# Mutational analysis of a minibinder against a Clostridiaceae thioesterase family protein

The target was a thioesterase family protein from Clostridiaceae. Its site comprised several strands and a neighboring C-terminal helix, with hydrophobic and charged residues side by side.

Target sequence: MELGMEHTSQFIVEEHHSAEFLGSGDLEVLATPALIAFLEKTCKDSIRPAMEKELTSVGIHIELDHLKASLIGAQIRCTSEVVAQEGKLIRFTVKAESNGSLIAQGKHTRAIVDRERFLAGLNK

Starting 80-residue minibinder: SSEEEDEKVFKAAGELFEEMEEAYYDNPDMSREELREIFEEILKKYRKKLSGEQAEELERMFAHMWQAFLELIEEEEEES

Here is the predicted structure of the unmutated complex.
């Protein structure tokens, strides 16, 4: 992957993303685990076009500071940047913004995996 | 420096993951428990190259790598 690659995705906070719905909290606000899912998807989609079709990526590490709450209906802009690669590991910085304000930031690591080799191992 | 320490851990993590993947491919019939034992032997090799906080960080990354392997195995078993 090219270092410095950026990708941006946008999400709308819905009721099923809320802390109350997911059971991670009592408030009807964007849950941290749902925001993590938005950011992981942003990272996954960032590198998908540069990967061969038999390859996939899996998340193996995330650190996130969730800085501000977001209400249901808020638009969340998630941005990833590729900052390092070591073999099959790719490290990202991530951030999320809403209404021009930073609401979260952190780091994410994904591992590239060959799905067909995994399948071959299981079918022996 | 902190940046150099992070790079050393990330390099070790990349090498660790690659060895875990190769062990998985080489041992298609092993139980999850047996595979975990092999993975832990590989981890020990890379952990010895690190100190204190770096070794602890590698161990946290290893735990996530193990969960990623379990999820991939479970997905393939459900599809078959």
């Amino acid at each position: 992957m090219e270092l410095g690659m950026e990708h941006t995705s946008q999400f709308i906070v819905e009721e099923h993303h809320s802390a109350e719905f997911l059971g991670s909290g009592d408030l009807e606000v964007l849950a941290t685990p749902a925001l993590i899912a938005f950011l992981e998807k942003t990272c996954k989609d960032s590198i998908r076009p540069a990967m061969e079709k038999e390859l996939t990526s899996v998340g193996i590490h995330i650190e996130l500071d969730h800085l501000k709450a977001s209400l249901i209906g808020a638009q969340i802009r998630c941005t990833s940047e590729v900052v390092a690669q070591e073999g099959k590991l790719i490290r990202f910085t991530v951030k999320a913004e809403s209404n021009g304000s930073l609401i979260a930031q952190g780091k994410h690591t994904r591992a590239i995996v060959d799905r067909e080799r995994f399948l071959a191992g299981l079918n022996k | 420096s902190s940046e150099e320490e992070d790079e050393k851990v990330f390099k070790a993590a990349g090498e660790l993951f690659e060895e875990m993947e190769e062990a998985y491919y080489d041992n298609p019939d092993m139980s999850r428990e047996e595979l975990r034992e092999i993975f832990e032997e590989i981890l020990k090799k890379y952990r010895k190259k690190l100190s204190g906080e770096q070794a602890e960080e590698l161990e946290r990354m290893f735990a996530h790598m193990w969960q990623a392997f379990l999820e991939l195995i479970e997905e393939e078993e459900e599809e078959s």

All structures and binding effects were computed, not measured. Each mutant was built on and compared with the best design so far, termed the reference. Mutations always refer to the binder, which faced the target mainly through helices 1 and 3.

## 1. E21R and M61F

E21 (helix 1) formed a salt bridge with target K88, and M61 (helix 3) grazed target I60, H61 and T109. The double mutant was predicted to lose affinity. It could not be placed reliably on the target. Arginine may have repelled K88, or the rigid phenylalanine may have fitted poorly against the strands.

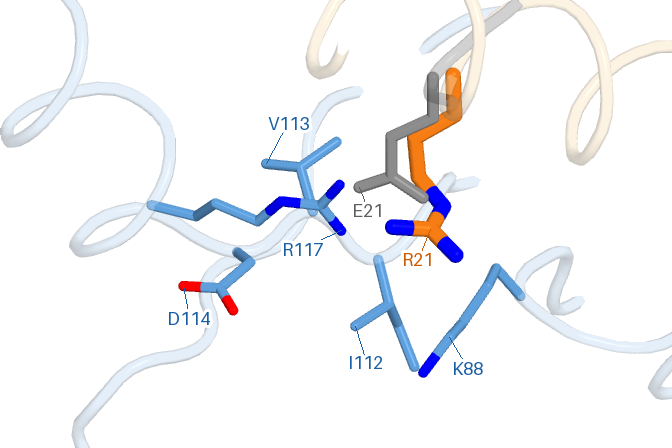
E21R near target K88 and R117, with the old side chain gray, the new one orange and target residues blue. Throughout, dashed lines are the polar contacts of just the one model drawn; the discussion ignores those that don't recur across predictions.

## 2. D6Y and M65Y

D6 (helix 1) lay at the fringe of target R91 and K107, while M65 (helix 3) packed against target I60. This mutant performed worse than the reference in the prediction. Its binding mode was uncertain, but a bulky ring replacing the flexible M65 could have crowded the interface.

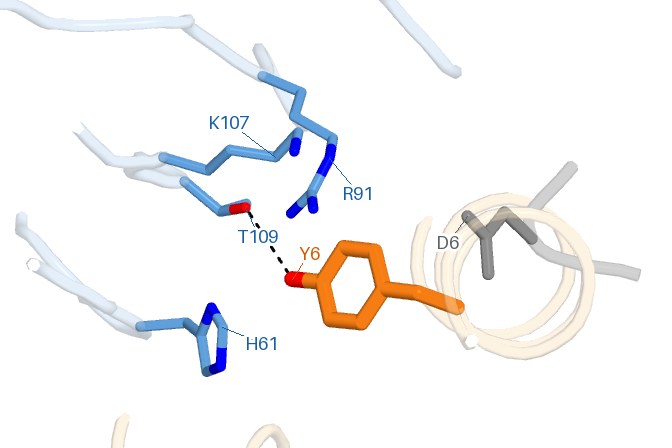
D6Y near target R91 and K107.

## 3. Y24R and Y25E

Both helix 1 tyrosines rested on target F118, and Y25 also met target R117. The modeled complex suggested essentially unchanged binding, and the reference was kept. R24 packed against target F118 and L122 and hydrogen-bonded to the F118 backbone, while E25 paired with R117. These interactions may have offset the lost aromatic packing.

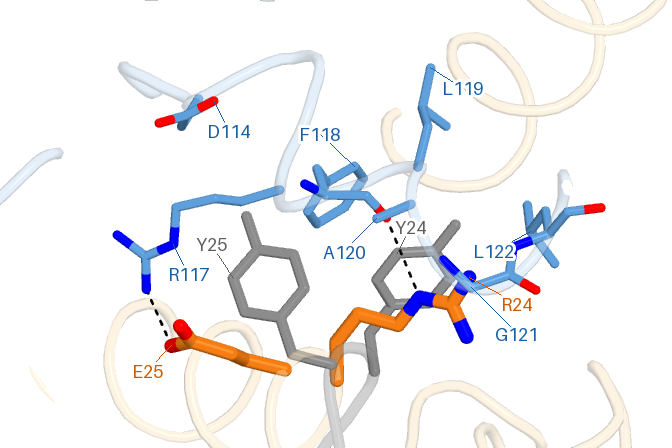
Y24R and Y25E near target R117, F118 and L122.

## 4. G14N and E79Y

G14 (helix 1) scarcely reached target E86 and L89, and E79 (helix 3) formed a salt bridge with target R115. Following these mutations, the binder was expected to bind more tightly, and it became the reference. N14 lay against target E86, G87 and L89 and hydrogen-bonded to the K88 backbone, whereas Y79 found no stable partner. An amide filling the space left by glycine was the likelier contributor, although it was not tested alone.

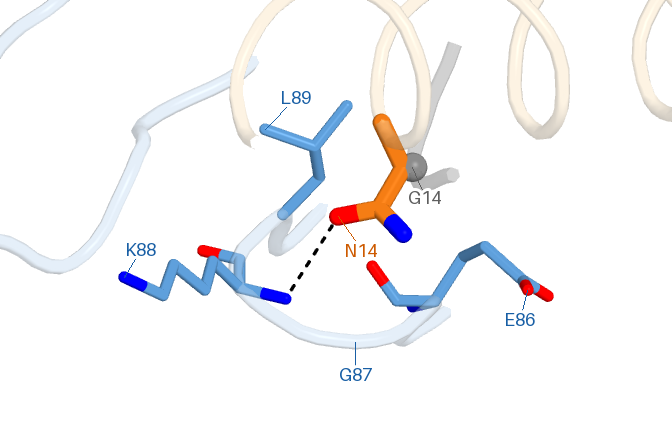
G14N beside target E86, G87, K88 and L89.

## 5. E21H and L72D

E21 still paired with target K88, and L72 (helix 3) sat on target V58, V113 and F118. The mutations were predicted to leave the binder far less able to bind. No dependable complex emerged. Burying aspartate in a hydrophobic patch would carry a heavy desolvation cost, though histidine may also have contributed.

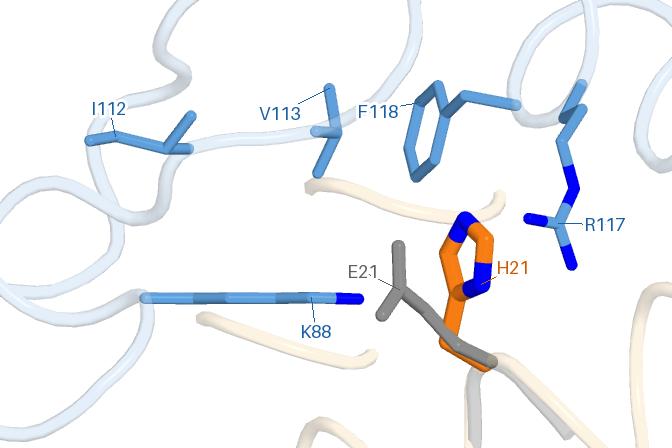
E21H near target K88, V113 and F118.

## 6. F10N and Y24L

In helix 1, F10 covered target A84, Q85, E86, L89, I90 and R91, and Y24 contacted target F118 and L122. The mutant was predicted to lose much of its affinity. Its position on the target was unresolved. The small, polar asparagine probably could not replace the broad packing of F10, but the effect of Y24L was not separable.

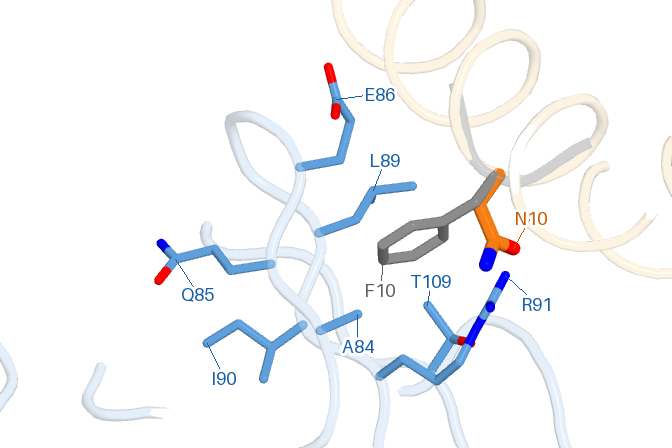
F10N near target E86, L89 and R91, with the mutant laid onto the earlier design's pose.

## 7. E21L

This mutation removed the glutamate that packed and paired with target K88. In the model, the mutant outperformed the reference and replaced it. L21 still packed against K88, showing the salt bridge to be dispensable. Leucine plausibly suited the hydrocarbon stem of the lysine, without the cost of partly burying a charge.

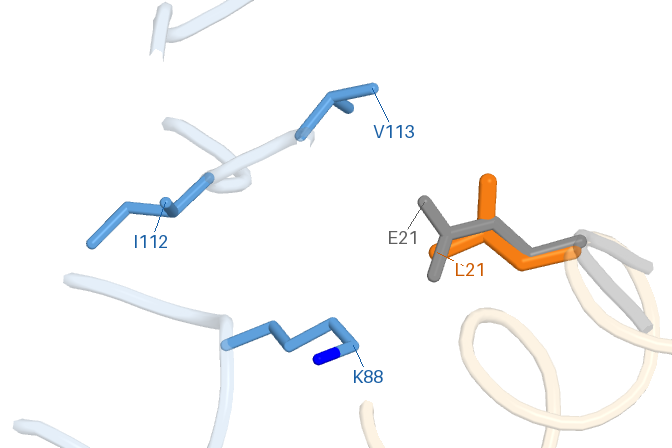
E21L beside target K88, I112 and V113.

## 8. D6E and D29K

D6 lightly touched target R91, and D29, in the loop after helix 1, brushed target K124. The modeled complex suggested tighter binding, and both mutations were carried forward. E6 formed a salt bridge with target K107, while K29 packed against K124 and hydrogen-bonded to its backbone. The longer side chains apparently reached partners that the aspartates could not, and either may have produced the gain.

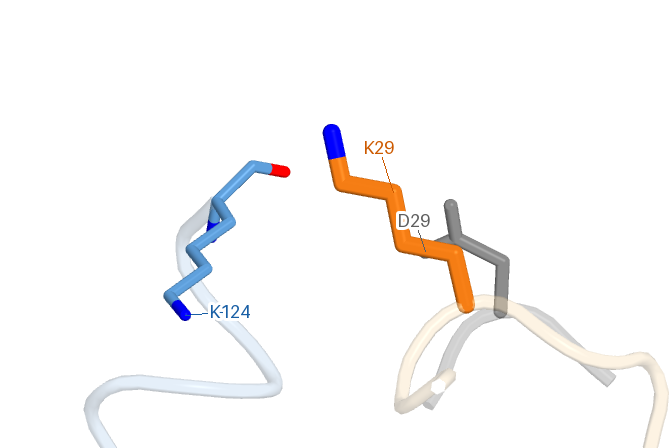
D29K beside target K124.

## 9. E76A

In the reference, E76 (helix 3) packed against target L119 and L122. Following E76A, the binder was predicted to bind more tightly, and the mutation was retained. A76 kept both contacts, and binder K29 now touched L122. Alanine, which favors helices, probably suited this leucine surface better than a carboxylate did.

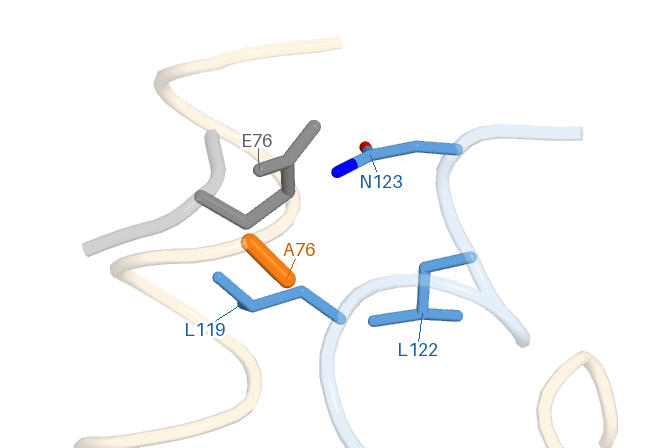
E76A near target L119, L122 and N123.

## 10. L72K

L72 lay against target V113 and F118. The lysine mutant was expected to be far less able to bind. K72 held only F118, binder I73 lost its contact with that ring, and binder E75 lost its salt bridge to target R115. Together with the aspartate mutant, this suggested that the patch tolerated neither charge.

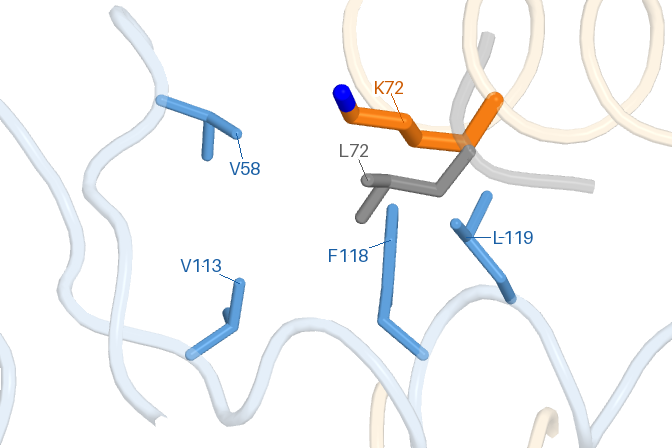
L72K near target V58, V113 and F118.

## 11. Y24Q and H64M

Y24 and H64 (helix 3) packed against target F118 and I60, respectively, each also hydrogen-bonding to its partner's backbone. The mutant was predicted to keep about the same affinity and was not adopted. Both hydrogen bonds disappeared, but Q24 still touched F118, and M64 spanned target I60 and H61. Wider packing may have compensated.

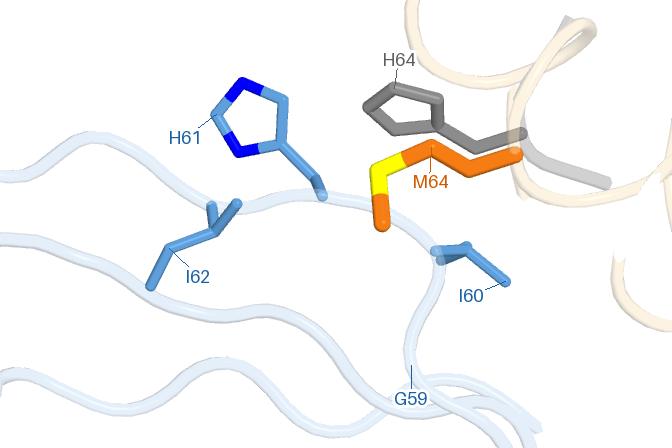
H64M near target I60, H61 and I62.

## 12. F10L, Y24H and K29G

F10 spread across target A84 to E86 and L89 to R91, Y24 engaged target F118, and K29 touched target L122. The triple mutant performed worse than the reference in the prediction. H24 kept the hydrogen bond to F118 and added target G121 and L122, and G29 made a backbone hydrogen bond with L122. However, L10 reached only E86 and L89, and binder Y25 left F118. These packing losses may have outweighed the gains.

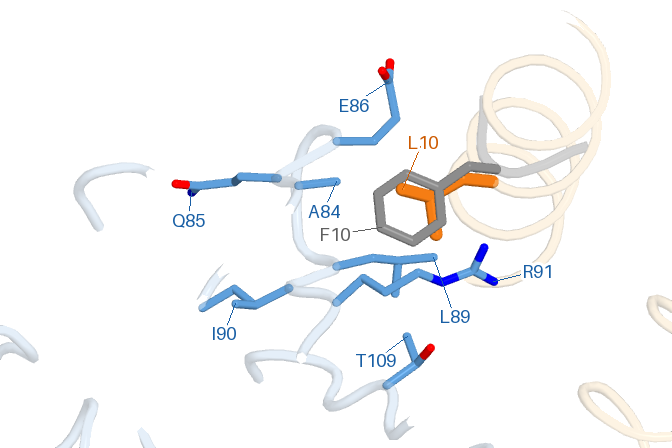
F10L near target E86, L89 and R91.

## 13. M65Y and S80L

M65 rested on target I60, and the terminal S80 skimmed target L122 and N123. The modeling suggested much looser binding. No trustworthy placement was obtained. Both mutants carrying M65Y had fared poorly, pointing to the tyrosine, although it was never tested alone.

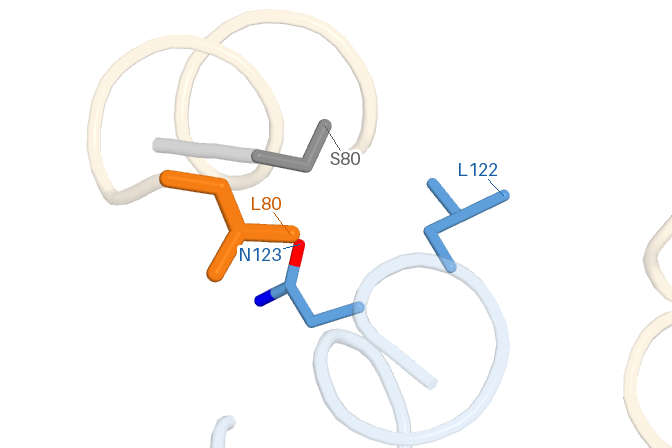
S80L near target L122 and N123, with the mutant laid onto the earlier design's pose.

## 14. E18S

E18 (helix 1) packed against target K88. Following E18S, the binder was expected to bind about as tightly as the reference, which stayed in place. S18 made only slight contact with K88, while binder E22 gained a salt bridge to target R117. The original contact was probably of little importance.

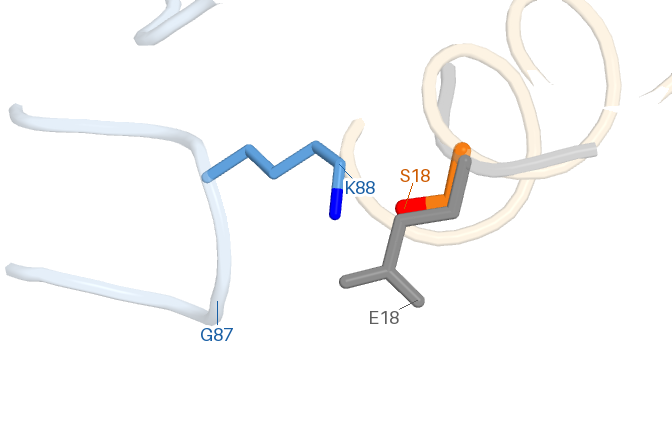
E18S near target G87 and K88.

## 15. E6D, N14G and A76E

These mutations restored starting residues. E6 had paired with target K107, N14 had engaged target E86 through L89, and A76 had met target L119 and L122. The mutant was predicted to be less able to bind. The K107 salt bridge and the hydrogen bond to the K88 backbone vanished, and a salt bridge between E76 and target R115 evidently did not compensate. This agreed with the earlier gains without apportioning them.

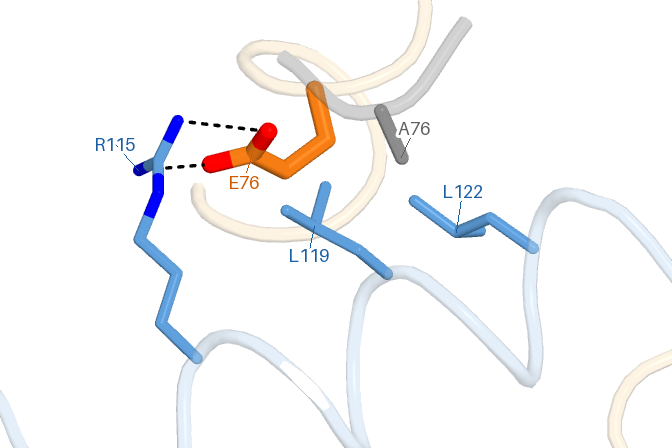
A76E near target R115, L119 and L122.

## 16. F10M, H64M and S80Q

F10 covered the target strands around L89, H64 packed against target I60 and bonded to its backbone, and S80 hardly touched target L122 and N123. The mutant was predicted to gain affinity and became the reference. M10 contacted target E86, L89 and R91, and M64 extended across target I60, H61 and I62. Q80 packed against L122 and hydrogen-bonded to its backbone, and binder E57 paired with R91. Flexible methionines may have conformed well to the strands while glutamine secured the binder's end, but no mutation was isolated.

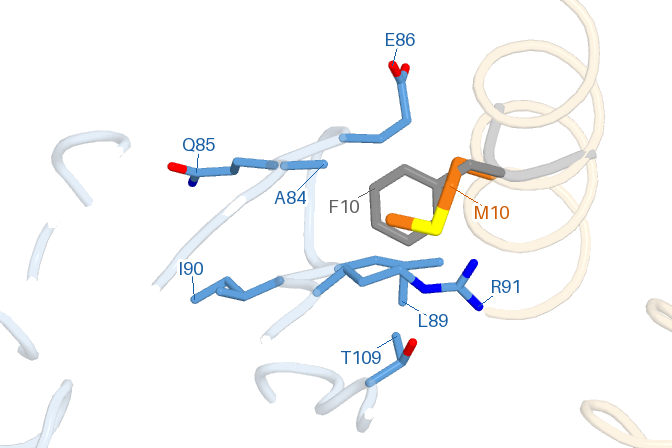
F10M near target E86, L89 and R91.

## 17. P28N and M61E

The loop residue P28 touched target G121, and M61 packed against target I60, H61 and T109. In the model, this mutant performed far worse than the reference. N28 made no lasting contact, and E61 traded its packing for a salt bridge with target R91. Binder M10, F17 and L21 also lost contact with target L89, V113 and K88, respectively. A charge in place of methionine may have unsettled the interface, as may the loss of the rigid proline.

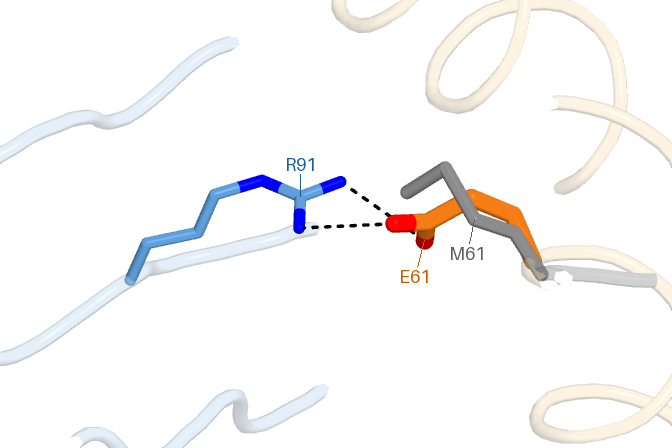
M61E near target R91, with the old binder laid onto the new pose.

## 18. Y24K, A76P and Y79M

Y24 packed and hydrogen-bonded with target F118, A76 met target L119 and L122, and Y79 had come to rest on L119. The modeling suggested greatly weakened binding. The complex could not be defined with confidence. Proline, lacking a backbone amide hydrogen, probably disrupted helix 3, though the other mutations may have contributed.

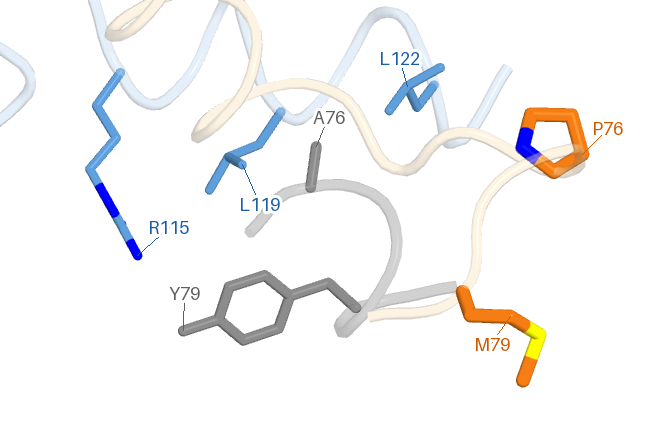
A76P and Y79M near target R115, L119 and L122, with the mutant laid onto the earlier design's pose.

## Final design and requirements of the target

Mutant 16 was the best design, carrying D6E, F10M, G14N, E21L, D29K, H64M, E76A, E79Y and S80Q. It had a confidently modeled interface and was predicted to bind far better than the starting design.

Final sequence: SSEEEEEKVMKAANELFEEMLEAYYDNPKMSREELREIFEEILKKYRKKLSGEQAEELERMFAMMWQAFLELIEEAEEYQ

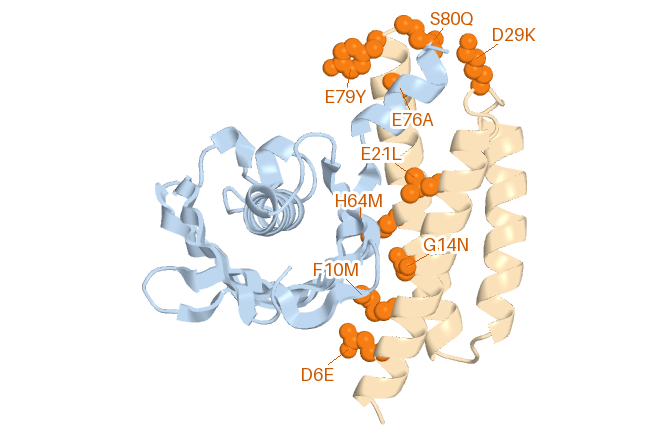
The final complex, with the target pale blue, the binder pale orange and side chains differing from the start as orange spheres.

The predictions favored a hydrophobic center, with binder L72 on target V58, V113 and F118, supported by binder F17, Y25, F69 and I73. They preferred nonpolar residues to glutamate at binder position 21, beside target K88, and position 76, against target L119 and L122. On the strands, the best design placed methionines at binder positions 61, 64 and 65 around target I60, and at position 10 over target L89, where phenylalanine also served.

Around this center, the favored designs used polar side chains that reached the target backbone: N14 to target K88, K29 to target K124 and Q80 to target L122. These arrived alongside other mutations, so their individual value remained uncertain. Binder positions 18 and 24 tolerated some substitution, and salt bridges were an unreliable guide to predicted affinity.

The predictions argued most clearly against charge at binder position 72. Less directly, they disfavored arginine at 21, asparagine or leucine at 10, glutamate or phenylalanine at 61, tyrosine at 65 and proline within helix 3.